# Shaping a Minibinder Against an Acyl Carrier Protein

The target is an acyl carrier protein from Actinomycetes, possibly one domain of a larger chain. Its binding site spans short helical stretches and loops, where a hydrophobic patch lies among acidic side chains.

Target sequence: MIPARDELIAQLRTMYAQALEFPVEVVTADVDLEAELGLDSLQNTMVLALATDRWRLPSSLGAQEPPTPLTVEAVADRILRSS

The starting design is a helical minibinder of 94 residues: MREEDVRELLDEMIEVLKIYAPERELEREKDEFFRRGDLSEEAVKEVMVKLLHAALRAVRGRKDELSEEVREEEVEELKEFFREMLEVLEEIKN

Modelled complex:
């Protein structure tokens, strides 16, 4: 079951914070994960795989071109749109 | 939270972060925060994060001046510094 938007964002923030090894407070919903926090494509693939497994999302989610800028909000909205 | 305690915390953060980011940018964020007048813990964390983001942008924007290894060391130092400042914030709450 996919949570409501606010909870989805909170869980995604935690997942990205763990991948980047930042305190979760730093990973705000609107931060540019790539340009400001240094997220690379392997890390993003890992987070999307975790999200796909947790919420039973279509595997095609990870095949889509990442949003620009890549933010937690953008990922959350894409997940909600595909549900 | 008390304004004086928050000001001391943010001034301490700026003294460290100005090594990386332009001091005027950091001071502007602090001034905007106090202008809004919200001294809740949540608001203080928000401005602390904005200051850190400015420093991270500065470190990552200098790739033609610094090796990637040095930049990553500075990022790790900034992460540790921010965790320490969050501990200071917890002390102020009490």
């Amino acid at each position: 079951m996919i949570p409501a938007r606010d909870e989805l964002i909170a869980q995604l923030r935690t997942m990205y914070a763990q991948a980047l090894e930042f305190p979760v407070e730093v990973v705000t919903a609107d931060v540019d994960l790539e340009a400001e926090l240094g997220l690379d494509s392997l890390q993003n693939t890992m987070v999307l795989a975790l999200a796909t497994d947790r919420w039973r999302l279509p595997s095609s989610l990870g095949a889509q071109e990442p949003p620009t800028p890549l933010t937690v909000e953008a990922v959350a909205d894409r997940i909600l749109r595909s549900s | 939270m008390r304004e004086e305690d928050v000001r001391e915390l943010l001034d301490e953060m700026i003294e460290v972060l100005k090594i990386y980011a332009p001091e005027r940018e950091l001071e502007r964020e602090k001034d905007e925060f106090f202008r809004r007048g919200d001294l809740s813990e949540e608001a203080v964390k928000e401005v602390m994060v904005k200051l850190l983001h400015a420093a991270l942008r500065a470190v990552r924007g200098r790739k033609d001046e610094l090796s990637e290894e040095v930049r990553e060391e500075e990022v790790e130092e900034l992460k540790e510094f921010f965790r320490e400042m969050l501990e200071v914030l917890e002390e102020i709450k009490n």

All structures here are predicted, and every judgment of binding is computed from them rather than measured.

From the binder's third helix, Val49 and Leu52 rest against target Val26, Leu56 meets target Phe22, and Arg57 and Arg60 reach target Glu36. From the fourth, Lys79, Phe82 and Arg83 together cover the target loop from Glu21 to Pro23. Each step changes the binder and is compared with the best design so far.

## The third helix and its neighbors

Step 1 puts leucine in place of His53, and computed binding goes up. The histidine, on the third helix, hydrogen bonds to the backbone of target Val26 and lies against target Val31. Leucine only grazes these residues and target Glu36 and Leu37, while binder Val49 and Arg60 lose some packing. The contacts do not explain the gain. Leu53 is carried forward.

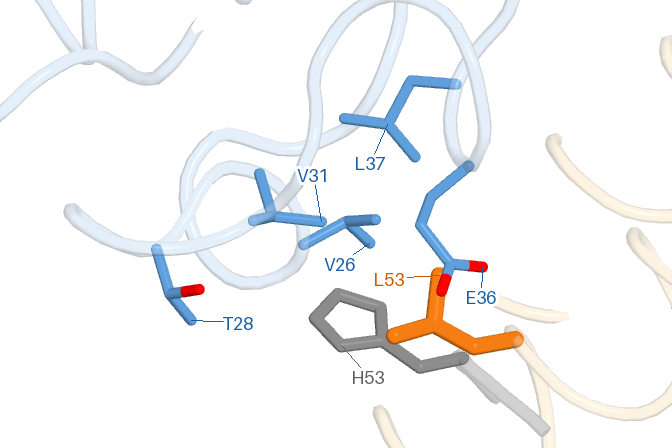
Leucine (orange) in place of His53 (gray), with target Val26, Val31, Glu36 and Leu37 in blue. Here and below, any dashes link polar atoms that lie close in one sampled model; the text counts only contacts that most of the models share.

Step 2 combines histidine in place of Lys45, histidine in place of Leu52 and isoleucine in place of Arg83, for a large predicted loss. In the best design so far, Lys45 forms a salt bridge with target Glu25, Leu52 touches target Val26, and Arg83 hydrogen bonds to the backbone of target Glu21. The variant cannot be placed reliably on the target, and no single change can be blamed.

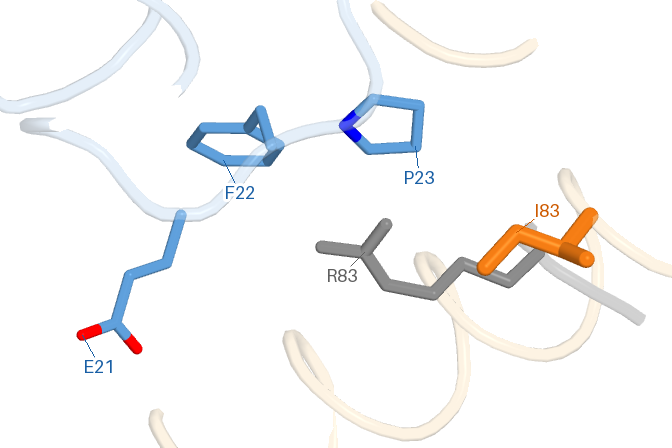
Isoleucine in place of Arg83, with target Glu21, Phe22 and Pro23.

With proline in place of Arg60 in step 3, the modelled interface deteriorates. Arginine donates hydrogen bonds to the backbone of target Glu36 and Leu37, whereas proline makes no lasting contact. Proline lacks both reach and donor groups, and it may also strain the third helix. Renewed contact between binder Val49 and target Glu25 does not compensate.

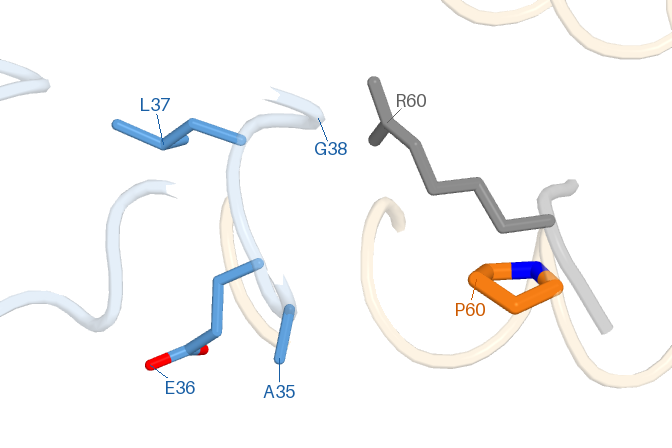
Proline in place of Arg60, with target Ala35, Glu36, Leu37 and Gly38.

Step 4, tyrosine in place of Lys45, is strongly disfavored by the calculation. Lysine lies along target Glu25 and pairs with its charge, but with tyrosine no dependable binding arrangement emerges. Because this change stands alone, it suggests that a flexible, positive side chain suits this acidic spot much better than a neutral ring.

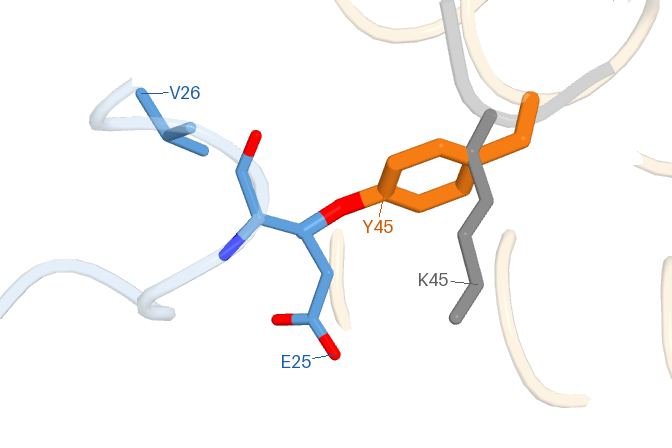
Tyrosine in place of Lys45, with target Glu25 and Val26.

Step 5 brings arginine in place of Lys45, aspartate in place of Leu52 and valine in place of Leu86. Computed binding falls sharply, and the binder's position becomes uncertain. Arginine preserves the charge that pairs with target Glu25, and Leu86, on the fourth helix, only brushes target Pro23 and Glu25 beforehand. Aspartate is a plausible culprit, since burying a charge against target Val26 would be costly, but its effect is not isolated.

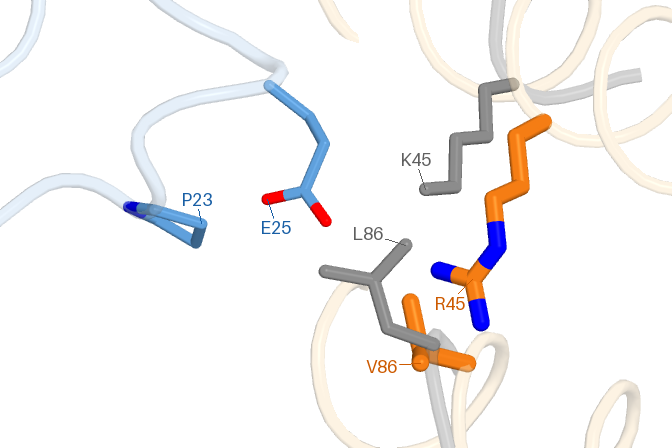
Arginine in place of Lys45 and valine in place of Leu86, with target Pro23 and Glu25.

In step 6, alanine in place of Leu52 is enough for a large predicted loss. Leucine reaches target Val26, while the alanine variant finds no convincing fit. Alanine is nonpolar and well suited to helices, so the likely problem is the missing bulk of leucine.

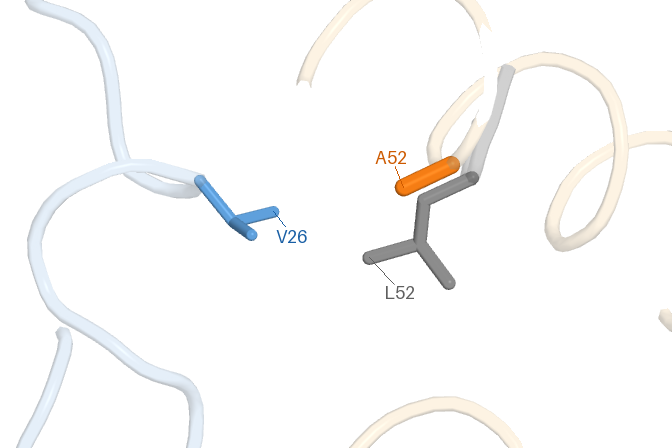
Alanine in place of Leu52, with target Val26.

Step 7 sets arginine in place of Leu53 and alanine in place of both Arg57 and Arg83, and computed binding goes down. The new Arg53 hydrogen bonds to target Thr28, leans on target Val31 and forms a salt bridge with target Glu36. The alanines, however, give up Arg57's own bridge to that glutamate and Arg83's hold on target Glu21 and Pro23. Those losses may outweigh the new contacts.

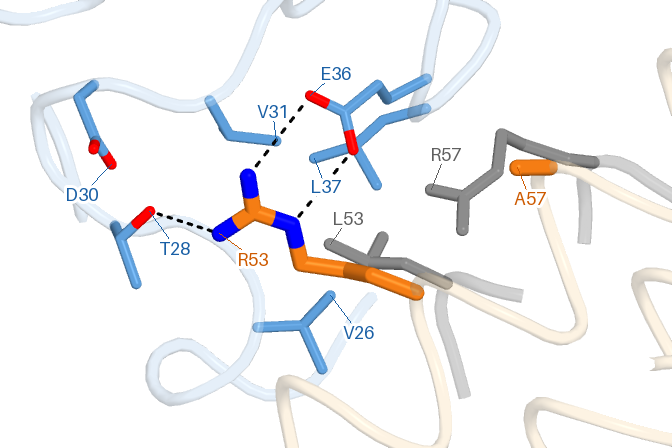
Arginine in place of Leu53 and alanine in place of Arg57, with target Thr28, Val31 and Glu36.

## The fourth helix and the target loop

Tryptophan in place of Phe82, in step 8, makes the modelled interface deteriorate markedly. Phenylalanine sits against target Pro23 and Val26, but the tryptophan variant has no well-defined placement. Both side chains are aromatic, so the larger ring system probably fits the space poorly.

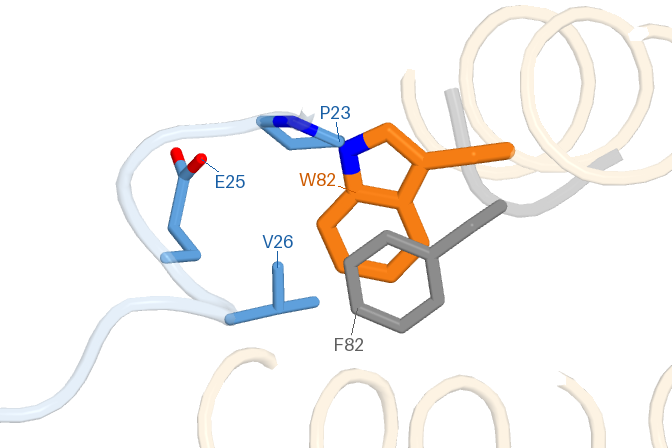
Tryptophan in place of Phe82, with target Pro23, Glu25 and Val26.

Step 9 introduces methionine in place of Arg57, valine in place of Lys79 and proline in place of Arg83, giving a much poorer predicted binder. The original residues supply a salt bridge to target Glu36 and hydrogen bonds to the backbone of target Leu20 and Glu21. None of the new side chains can do this, and proline may also distort the fourth helix. The predicted complex is too uncertain to show what remains.

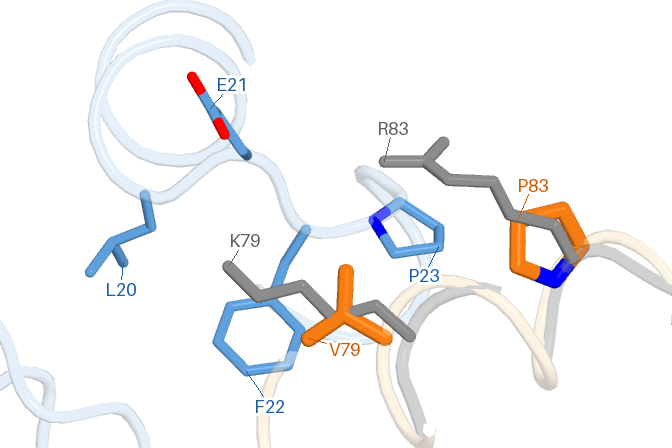
Valine in place of Lys79 and proline in place of Arg83, laid onto the earlier design's pose beside target Leu20 through Pro23.

Step 10 puts valine in place of the binder's Glu25 and methionine in place of both Leu51 and Phe82, and the calculation favors the result. Met82 keeps the contacts with target Pro23 and Val26, and its flexible chain may adapt to them more readily than a ring. Binder positions 25, on the second helix, and 51, on the third, have no persistent target contact before or after, although they could act through the fold. The credit cannot be divided, and all three changes are carried forward.

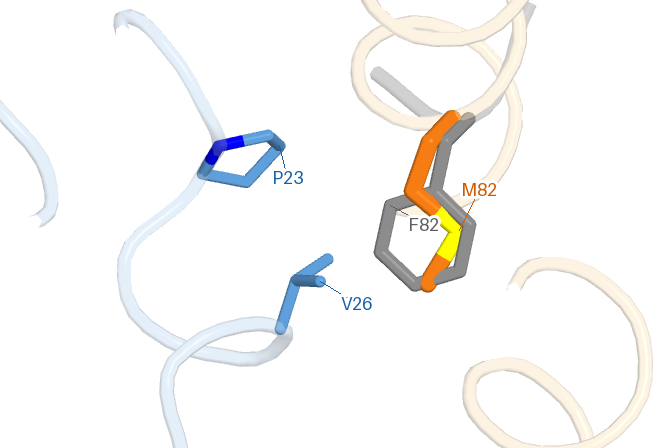
Methionine in place of Phe82, with target Pro23 and Val26.

In step 11, isoleucine in place of Val59 and aspartate in place of both Glu65 and Glu76 yield a predicted gain. Glu76, on the fourth helix, lies near the like charge of target Glu21. The shorter aspartate makes no regular contact, which may ease repulsion. Binder positions 59, on the third helix, and 65, in a loop, stay out of the interface but could contribute indirectly. This variant becomes the best design so far.

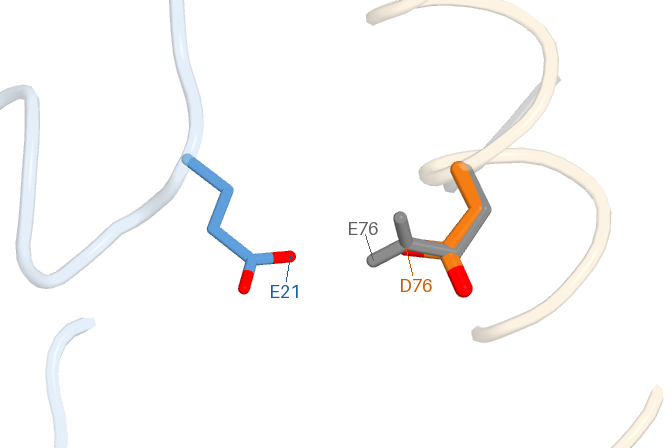
Aspartate in place of Glu76, with target Glu21.

## Contacts with the target backbone

Step 12 uses valine in place of Leu53, lysine in place of Arg60 and isoleucine in place of Lys79, and computed binding drops steeply. In the best design so far, Leu53 touches the target only lightly, while Arg60 hydrogen bonds to the backbone of target Ala35 and pairs with target Glu36. Lys79 donates a hydrogen bond to the backbone of target Leu20, which an isoleucine side chain cannot do. Disturbing these polar anchors may be why no reliable complex emerges.

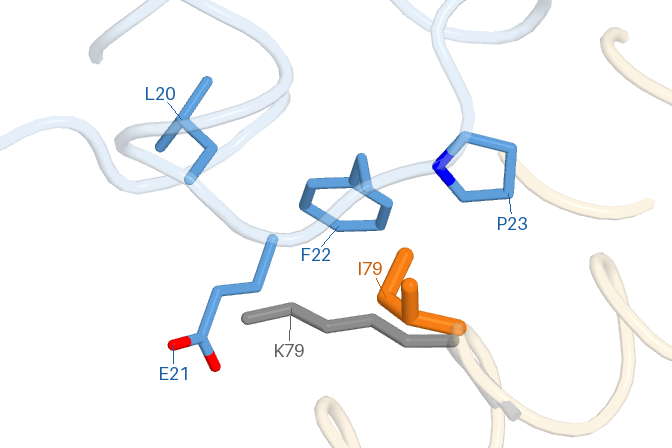
Isoleucine in place of Lys79, laid onto the earlier design's pose beside target Leu20 through Pro23.

Step 13, with valine in place of Leu53, alanine in place of Arg60 and lysine in place of Arg83, is heavily disfavored by the calculation. The binder's orientation is left unresolved. Alanine cannot reproduce Arg60's bonds to target Ala35 and Glu36, and lysine may not match arginine's geometry at the backbone of target Glu21. Valine appears in this step and the preceding one, so it too may contribute.

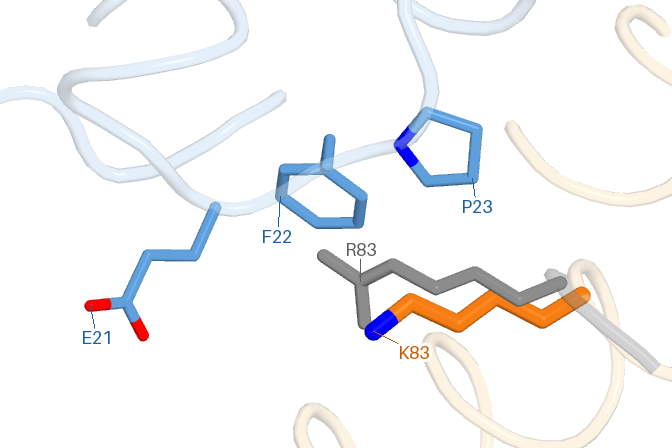
Lysine in place of Arg83, with target Glu21, Phe22 and Pro23.

## The hydrophobic patch and its rim

Step 14 puts asparagine in place of both Val49 and Leu86 and tryptophan in place of Leu52, producing a large predicted loss. Beforehand, Val49 and Leu52 cover target Val26, and Leu86 rests on target Pro23 and Glu25. The variant has no trustworthy docking position. Polar amides and a bulky ring could each spoil this largely nonpolar packing.

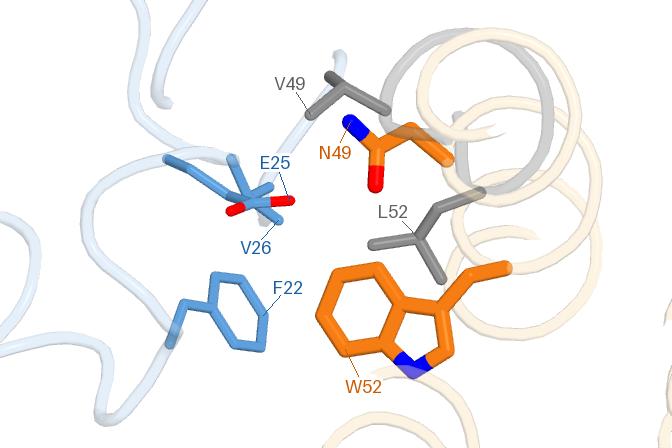
Tryptophan in place of Leu52 and asparagine in place of Val49, with target Phe22, Glu25 and Val26.

Lysine in place of Leu86, in step 15, gives a far poorer predicted binder. Leucine lies against target Pro23 and Glu25, and although lysine could in principle pair with the glutamate, the model finds no settled arrangement. This position appears to depend on hydrophobic packing even with an acid nearby.

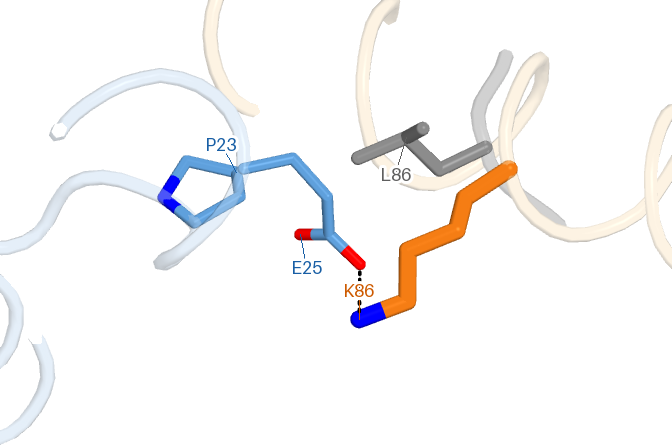
Lysine in place of Leu86, with target Pro23 and Glu25.

Step 16 combines arginine in place of Glu46, phenylalanine in place of Leu52 and glutamate in place of Ala58, and the modelled interface deteriorates greatly. Phe52 retains contact with target Val26 and adds target Phe22, while binder Arg60 shifts its backbone hydrogen bond from target Ala35 to Leu37. Binder positions 46 and 58, also on the third helix, have no sustained target contact in either design. The ring may nudge the helix out of position, but the contacts alone do not explain so large a loss.

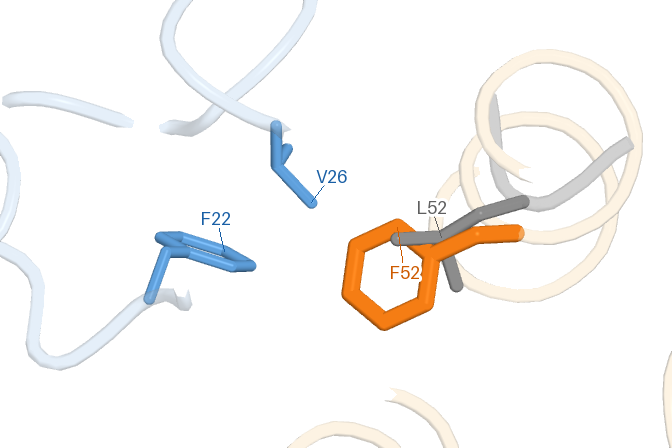
Phenylalanine in place of Leu52, with target Phe22 and Val26.

In step 17, tyrosine in place of Leu53, lysine in place of Arg57 and isoleucine in place of Lys79 send computed binding sharply down. Tyr53 hydrogen bonds to target Thr28 and the backbone of target Val26, and it nestles against target Val31 and Leu37. However, Lys57 loses the salt bridge to target Glu36, and Ile79 keeps only its contact with target Phe22. Binder Leu56 and Met82 also lose contact with target Phe22 and Pro23, respectively. The gains at one position seem unable to offset a loosening across the site.

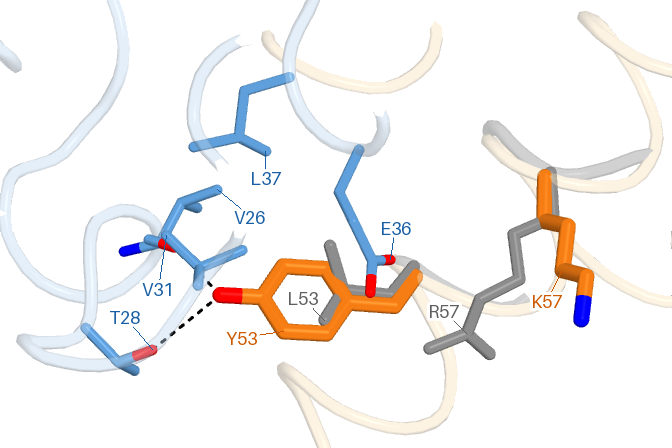
Tyrosine in place of Leu53 and lysine in place of Arg57, with target Val26, Thr28, Val31, Glu36 and Leu37.

## The whole interface

The best design overall comes from step 11 and is a far better predicted binder than the starting design. It carries Val25, Met51, Leu53, Ile59, Asp65, Asp76 and Met82.

Final sequence: MREEDVRELLDEMIEVLKIYAPERVLEREKDEFFRRGDLSEEAVKEVMVKMLLAALRAIRGRKDDLSEEVREEEVDELKEFMREMLEVLEEIKN

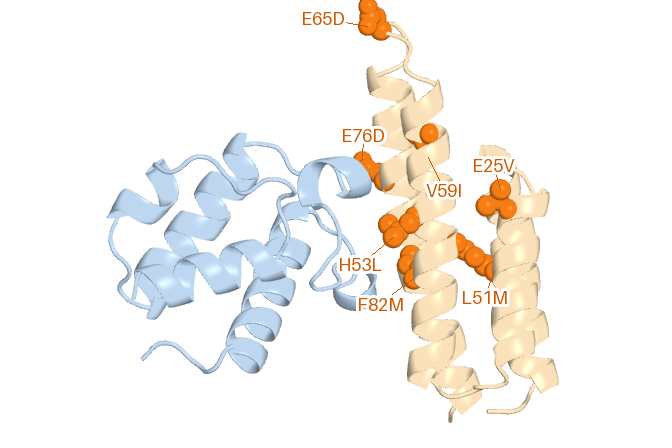
The final complex, with the target in pale blue, the binder in pale orange and side chains that differ from the start as orange spheres.

The predictions favor a center of moderately sized hydrophobic side chains: binder Val49 and Leu52 on target Val26, Leu56 on target Phe22, and Met82 and Leu86 around target Pro23. Leucine is also preferred to histidine at binder position 53, despite its light contact.

Around this center, they favor long, positive side chains. Binder Lys45 pairs with target Glu25, and binder Arg57 and Arg60 pair with target Glu36. Binder Arg60, Lys79 and Arg83 hydrogen bond to the target backbone. Keeping negative charge away from target Glu21 may help, although Asp76, like Met82, is tested only alongside other changes.

The clearest binder changes to avoid are those the calculation disfavors on their own: tyrosine at 45, alanine at 52, proline at 60, tryptophan at 82 and lysine at 86. The combined changes further suggest keeping leucine at 52 and not trading the established salt bridges and backbone hydrogen bonds for new contacts at 53.